The target is a thioredoxin from Actinomycetota, or possibly one domain of it: MDVKTEDFQRAVIERSHELPVVVDFWAAWCAPCRMLGPALEGEAAKREGLLELVKLDVDAEPEIAARYGIQSIPTVVAFRDGEPLTGFIGARPPRAVGEFFDEHVVEQARGVGPAAAVDSDATVMEVSL

The starting design is a 63-residue minibinder: QEIFRFAADPEATRRRAEREEPFDREEIESVLAFVDRLGDDEEAVVIVDGPLPTFKRGPRAAQ

Backbone model:
């Protein structure tokens, strides 16, 4: 599902209070982005109800990309409670996407880390704003 | 990892991208499309750190 700037608040920020929303920052000209998209979609479908996947075209929606400091594509950012939770840069095969979803999106979004709400494992990735 | 930098010059970019070993035809077209979207003061930074490149925009380096 493609998200536009006017929908981002509802579809990503507000929605992320109910479950993690994973945003695929991509562009139509980007061949590796086009290969990552199906991997994200396939792995997200296996985890229906645990996360949602949306896509944001950085050419069409440059204001959102700028707000979250997206300087590289493909870039994937998971949102929870209205804020970036974690993410990764670069294309990955389906198995690596699934591992990322399980270990860093679903698990972290449940707030079950050793220092819940205080010290999550930020060494996975820090998203610059 | 290898890093390739392309200025906002489509013809020079095509010649360089076709000469570089790691880029296939689809990746060359991605580089060209990306360069076409940059401002004159920007460059395309193409990062190859695995089988597929990552596209990053950056400020054009001083001479």
């Amino acid at each position: 599902m493609d998200v536009k700037t006017e929908d981002f608040q509802r579809a990503v920020i507000e929605r992320s209070h109910e479950l993690p929303v994973v945003v695929d920052f991509w562009a139509a000209w980007c061949a590796p982005c086009r290969m990552l998209g199906p991997a994200l979609e396939g792995e997200a479908a296996k985890r229906e109800g645990l996360l949602e996947l949306v896509k944001l075209d950085v050419d069409a929606e440059p204001e959102i990309a700028a707000r979250y400091g997206i300087q590289s594509i493909p870039t994937v950012v998971a949102f929870r409670d209205g804020e970036p939770l974690t993410g990764f840069i670069g294309a990955r095969p389906p198995r690596a996407v699934g591992e990322f979803f399980d270990e860093h999106v679903v698990e972290q979004a449940r707030g079950v880390g050793p220092a819940a709400a205080v010290d999550s494992d930020a060494t996975v990735m820090e998203v610059s704003l | 990892q290898e890093i390739f930098r392309f200025a906002a010059d489509p013809e020079a970019t095509r010649r360089r991208a076709e000469r570089e070993e790691p880029f296939d035809r689809e990746e060359i077209e991605s580089v060209l499309a990306f360069v076409d979207r940059l401002g004159d003061d920007e460059e395309a930074v193409v990062i190859v750190d695995g089988p597929l490149p990552t596209f990053k925009r950056g400020p054009r380096a001083a001479q």

The site comprises the target's W29, C30, A31, P32, R34 and M35, together with D59, Q71 to P74 and I89 to P93. The binder's second helix lies against target W29 and D59, its third strand forms backbone hydrogen bonds with target Q71 and I73, and the preceding loop touches target P32, M35 and A91. All structures and binding effects described here are computed, not measured. Every mutation is in the binder, and each trial is compared with the running best.

## Trial 1: R37N/T54I

R37N/T54I is predicted to impair binding. In the second helix, binder R37 lies against target W29 and forms a salt bridge with D59, which the short, neutral asparagine cannot reproduce. Strand residue T54 only grazes the target. The variant has no reliable pose, so the lost charge is just a plausible cause.

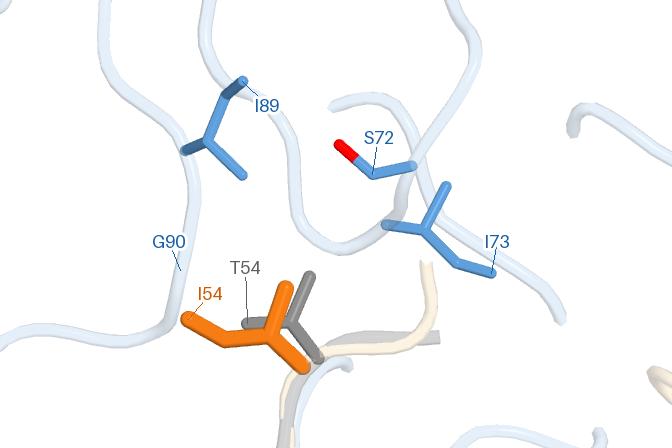
T54I beside target S72, I73, I89 and G90, with the old side chain gray, the new one orange and target residues blue. Dashes in these pictures mark polar contacts in a single prediction; the text follows the consensus of the predictions, so the two can differ.

## Trial 2: S30D/K56H

S30D/K56H is predicted to stabilize the complex greatly and becomes the running best. On the helix, D30 keeps the serine's contact with target W29 and its hydrogen bond to the A31 backbone, but loses the bond to the W29 backbone. On the strand, H56 still touches target Q71 and hydrogen-bonds to S72, where lysine only packed. Binder R57 gains another hydrogen bond with Q71. A carboxylate suits the start of a target helix, where backbone amides are exposed, and histidine may secure the strand; either could explain the gain.

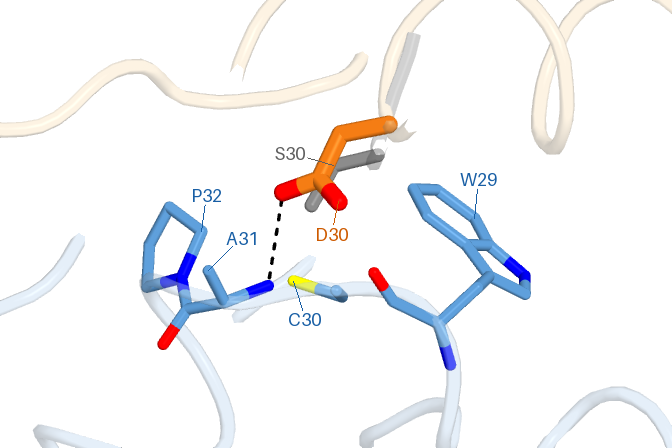
S30D beside target W29, C30, A31 and P32.

## Trial 3: E26D/F34P

E26D/F34P is expected to reduce affinity sharply, and no dependable pose emerges. Binder E26 touches target A31 and pairs with target R34, which aspartate may be too short to reach. Proline removes binder F34's ring from target W29 and probably distorts the helix.

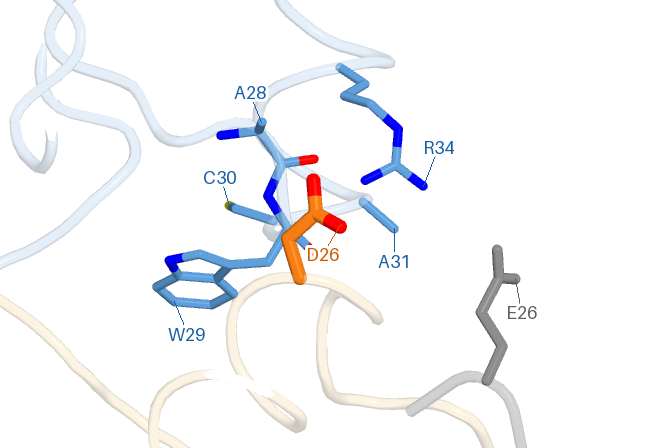
E26D overlaid on the earlier pose, near target W29, A31 and R34.

## Trial 4: R37I/H56N

With R37I/H56N, binding is predicted to be severely impaired. Isoleucine cannot form the salt bridge to target D59, and asparagine, though polar, may miss histidine's hydrogen bond to target S72. The placement is too uncertain to confirm either idea.

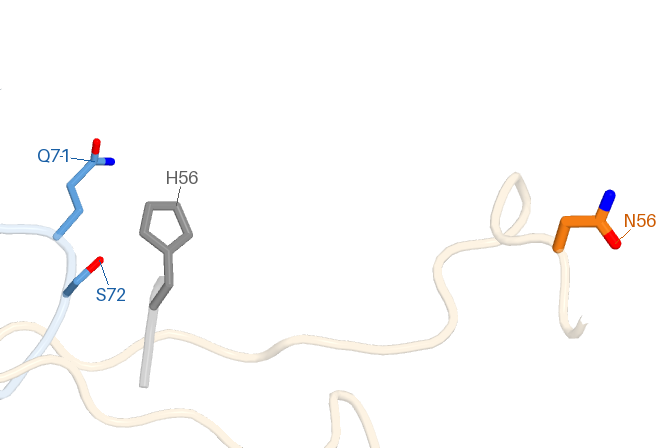
H56N overlaid on the earlier pose, beside target Q71 and S72.

## Trial 5: D30E/R57T

D30E/R57T is predicted to destabilize the complex strongly, leaving its geometry unresolved. The longer glutamate may overshoot the backbone of target A31. Binder R57 bonds to target Q71 through the backbone, as threonine could, but also packs against it, perhaps relying on its length.

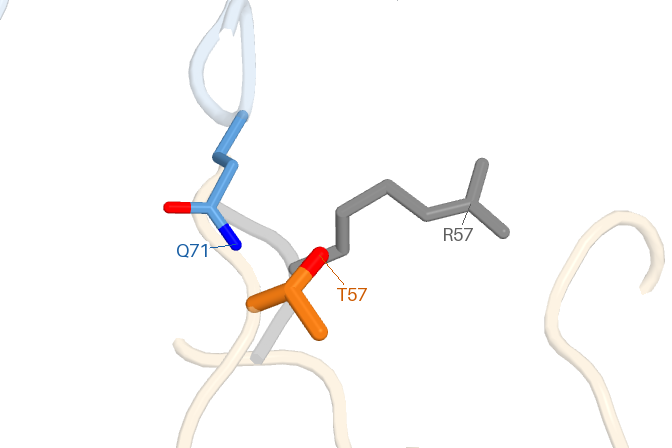
R57T overlaid on the earlier pose, beside target Q71.

## Trial 6: L52N/H56R

A large loss of affinity is expected from L52N/H56R, which cannot be placed with confidence. Asparagine puts a polar group where binder loop residue L52 meets the nonpolar P32, M35 and A91 of the target. Arginine may be too long to preserve the hydrogen bond to target S72.

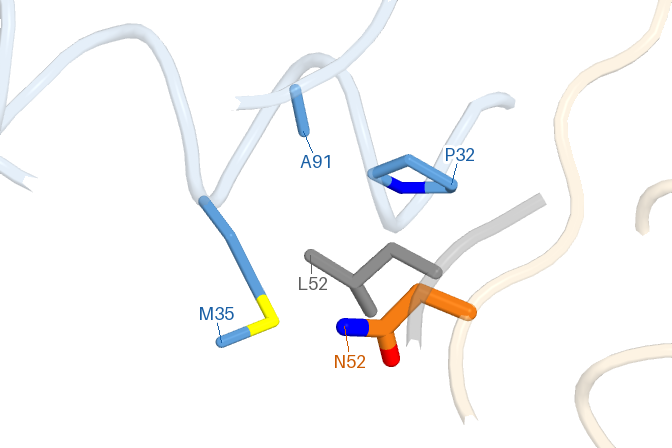
L52N overlaid on the earlier pose, near target P32, M35 and A91.

## Trial 7: F34D/R57Y

F34D/R57Y is predicted to impair binding severely. Aspartate replaces an aromatic partner of target W29 with a charge, while tyrosine substitutes a rigid ring for the flexible arginine beside target Q71. Without a trustworthy pose, both remain suspects.

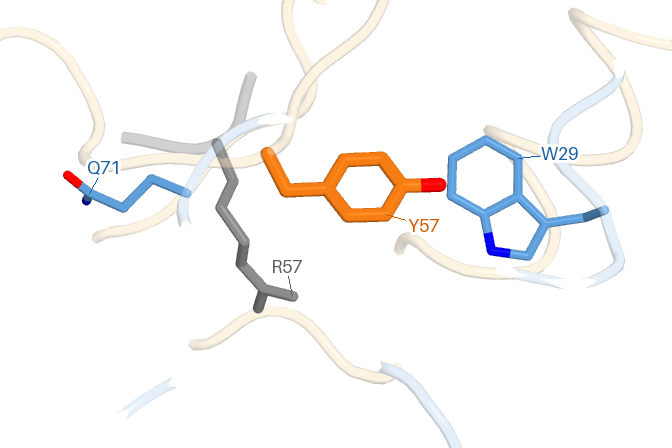
R57Y overlaid on the earlier pose, with target W29 and Q71.

## Trial 8: R37I/F55K

R37I/F55K is expected to reduce affinity greatly and yields no convincing arrangement. Binder F55 rests on target W29, C30 and P32 while its backbone pairs with I73. Lysine probably suits this nonpolar patch poorly, and isoleucine again removes the charge facing target D59.

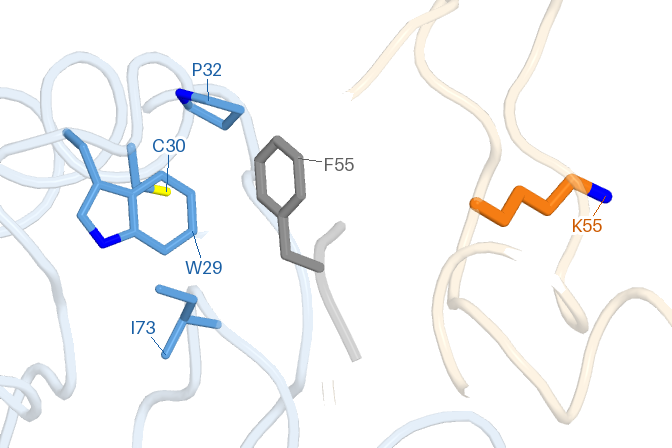
F55K overlaid on the earlier pose, near target W29, C30, P32 and I73.

## Trial 9: L52G/F55Y

L52G/F55Y is predicted to improve binding and is carried forward. Y55 retains the phenylalanine's contacts, including the backbone bond to target I73. G52 gives up leucine's packing and only brushes target P32 and A91, but binder P51 now settles against target A91 and R92. Glycine may let the loop reposition, although its effect cannot be separated from tyrosine's.

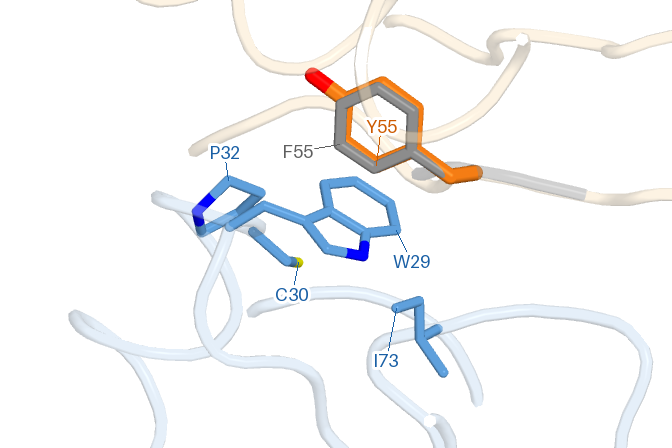
F55Y beside target W29, C30, P32 and I73.

## Trial 10: P53V/R57H

For P53V/R57H, the prediction is a strongly destabilized complex with no well-defined pose. Binder P53 touches target P32 and restricts the loop's shape, a constraint that valine relaxes. Histidine may also fit less well than arginine along target Q71.

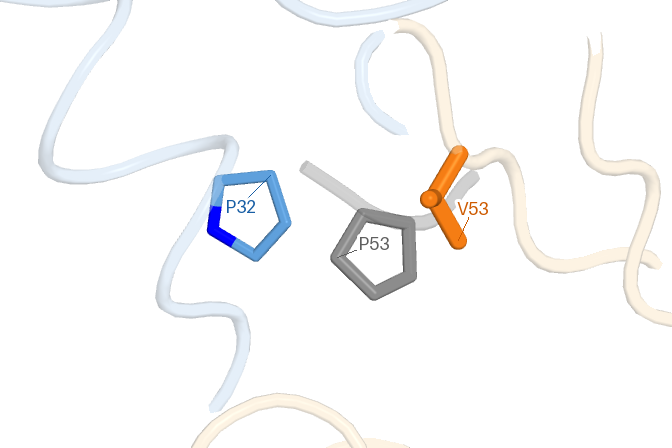
P53V beside target P32.

## Trial 11: E26F/D30L

E26F/D30L is predicted to impair binding heavily. Both helix carboxylates become hydrophobic, so neither side chain can make the earlier polar contact, the salt bridge to target R34 or the hydrogen bond to target A31. This may be why no credible pose is found.

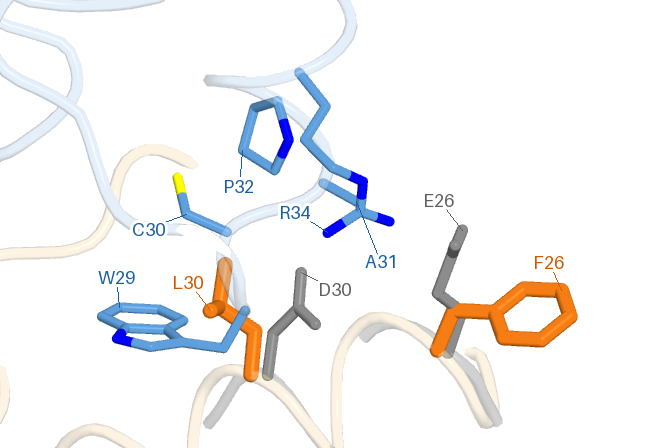
E26F/D30L overlaid on the earlier pose, near target W29, A31, P32 and R34.

## Trial 12: R37Q/P51A

Affinity is expected to fall steeply with R37Q/P51A. Q37 still touches target D59 but loses the salt bridge and the contact with target W29. Binder P51 covers target M35, A91 and R92, whereas alanine scarcely reaches A91. Thinner contact at both places probably contributes.

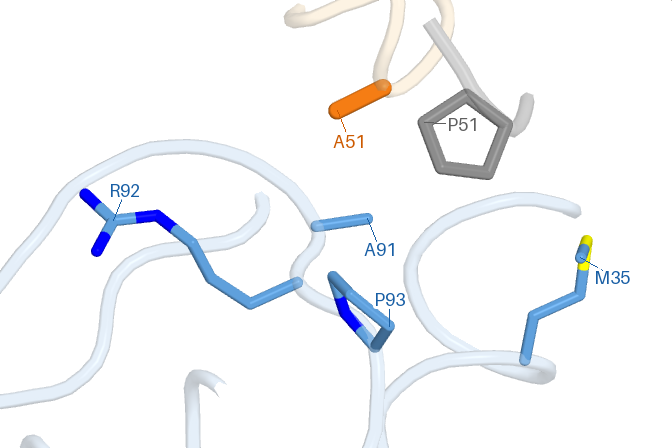
P51A near target M35, A91, R92 and P93.

## Trial 13: F34W/R57T

F34W/R57T is predicted to destabilize the complex greatly, and its pose is uncertain. Tryptophan remains aromatic but may be too bulky against target W29. Because the change beside target Q71, R57T, also appears in an earlier unfavorable pair, tryptophan need not be responsible.

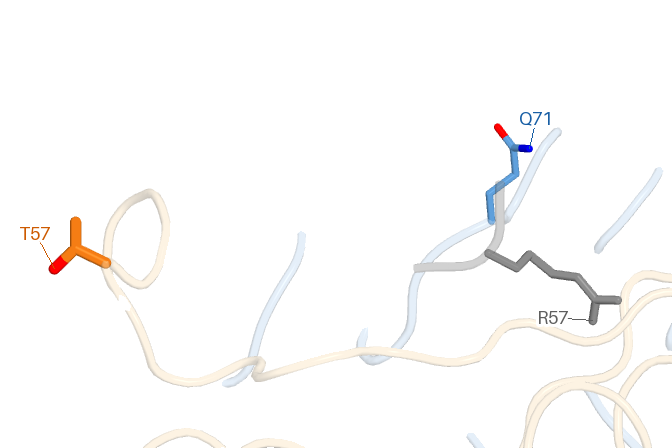
R57T overlaid on the earlier pose, beside target Q71.

## Trial 14: R37Q/P51I

R37Q/P51I is expected to reduce affinity drastically. Q37 only skims target W29 and D59, and binder E26 loses contact with target A31. I51 keeps target A91 and R92 but trades M35 for P93, suggesting that hydrophobic bulk here does not offset the other losses.

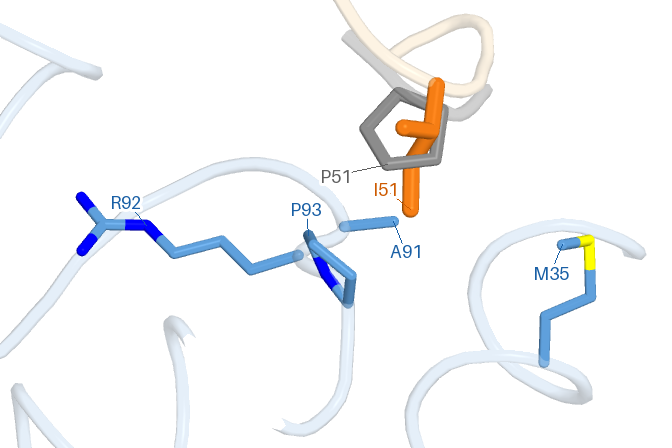
P51I near target M35, A91, R92 and P93.

## Trial 15: P22G/E27I

P22G/E27I is predicted to enhance affinity and becomes the running best. Neither loop position 22 nor helix position 27 steadily touches the target, before or after, and binder E26 loses its salt bridge to target R34. The contacts do not explain the gain; an effect on the binder's own fold is possible.

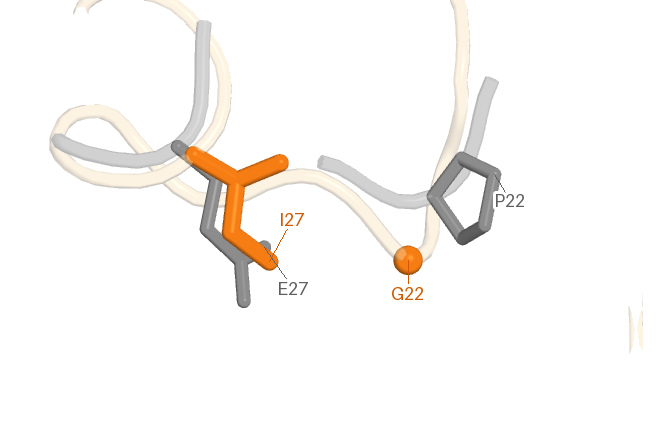
P22G/E27I, with no target residue close enough to be drawn.

## Trial 16: R37I/P51L

R37I/P51L is predicted to impair binding severely. I37 loses the salt bridge and target W29, hardly touching D59, while L51 leaves target M35 and A91 for R92 and P93. Binder D30 also loses contact with target C30. Binder E26 regains its salt bridge and H56 packs against target S72, apparently without compensating.

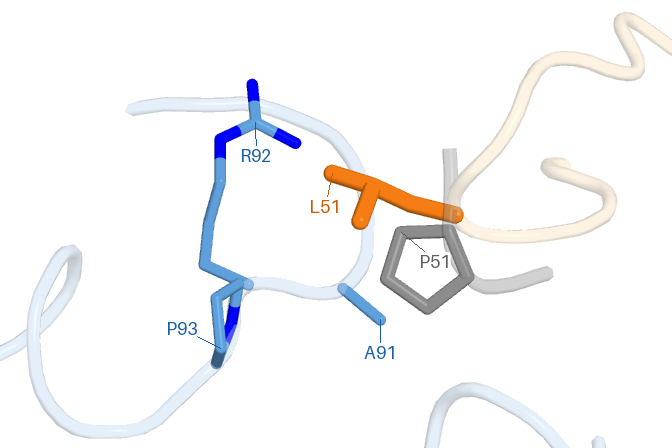
P51L near target A91, R92 and P93, with the old binder overlaid on the new pose.

## Trial 17: A33R/Y55F

A much less stable complex is predicted for A33R/Y55F. Helix position 33 still touches target W29, F55 keeps tyrosine's contacts, and binder R57 gains a hydrogen bond with target Q71. These contacts leave the loss unexplained, though arginine's bulk or the missing hydroxyl could matter.

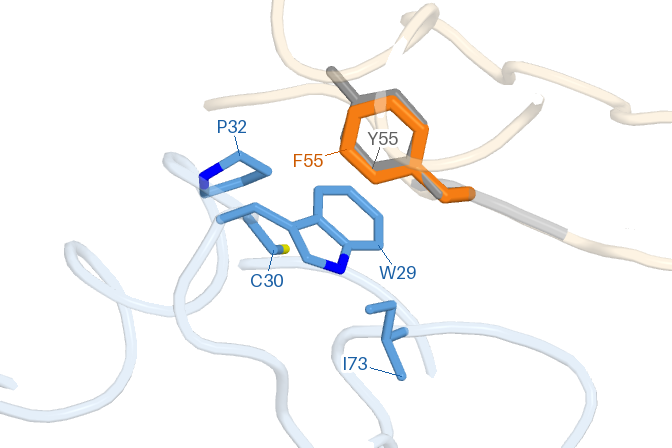
Y55F beside target W29, C30, P32 and I73.

## Trial 18: F34I/P51S

F34I/P51S is expected to reduce affinity sharply, with no reliable placement. Isoleucine offers target W29 no aromatic face, and the small, polar serine is probably a poor substitute for proline against target M35, A91 and R92.

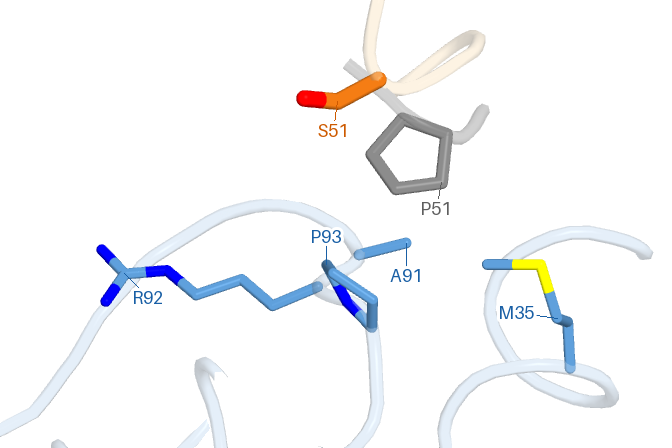
P51S overlaid on the earlier pose, near target M35, A91, R92 and P93.

## Trial 19: P51W/P53W

P51W/P53W is predicted to destabilize the complex strongly. W53 extends beyond target P32 to A31 and M35, and binder H56 gains a hydrogen bond to the target's Q71 backbone. W51, however, abandons target M35 and A91 for R92 and P93. The two prolines may hold a loop shape that matters more than added surface.

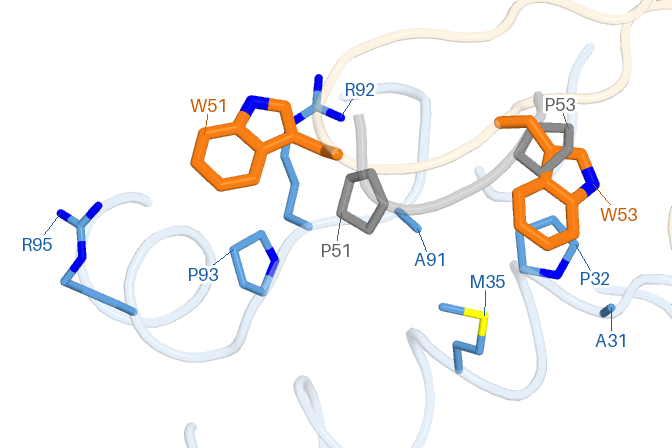
P51W/P53W near target A31, P32, M35, A91, R92, P93 and R95.

## The final design and the target's preferences

The overall best comes from trial 15 and carries P22G/E27I/S30D/L52G/F55Y/K56H: QEIFRFAADPEATRRRAEREEGFDREIIEDVLAFVDRLGDDEEAVVIVDGPGPTYHRGPRAAQ

Its interface is modelled with confidence, and it is predicted to bind far better than the start.

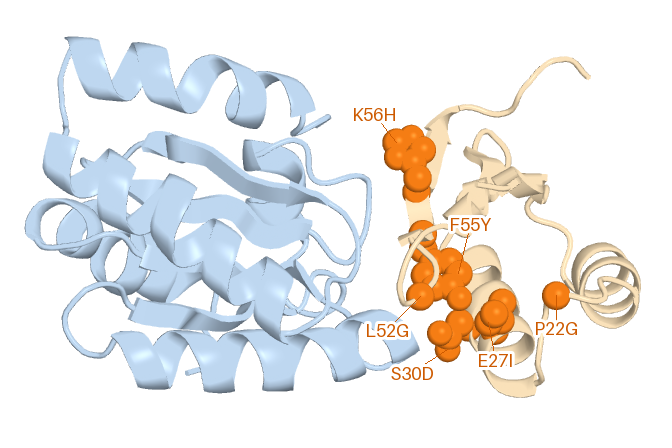
The final complex, with the target pale blue, the binder pale orange and side chains that differ from the start shown as orange spheres.

Since all mutations came in pairs, preferences at single positions are inferences. On the binder's helix, the predictions favor a short carboxylate at 30 facing the backbone of target A31, alanine at 33 and phenylalanine at 34 against target W29, and arginine at 37 reaching both W29 and D59. Binder E26 touches target A31, but its salt bridge appears dispensable.

On the strand, they favor an aromatic ring at 55, tyrosine in the best design, over target W29, C30 and P32. Histidine at 56 bonds to target S72, arginine at 57 lies along Q71, and the backbone pairs with I73 and Q71. In the loop, they favor a proline–glycine–proline segment at 51 to 53, covering target P32, M35, A91 and R92.

The predictions argue against neutralizing binder R37, putting charge in place of the aromatic rings, lengthening D30 or making it hydrophobic, and replacing H56, R57 or the prolines at 51 and 53, even with residues that touch more of the target.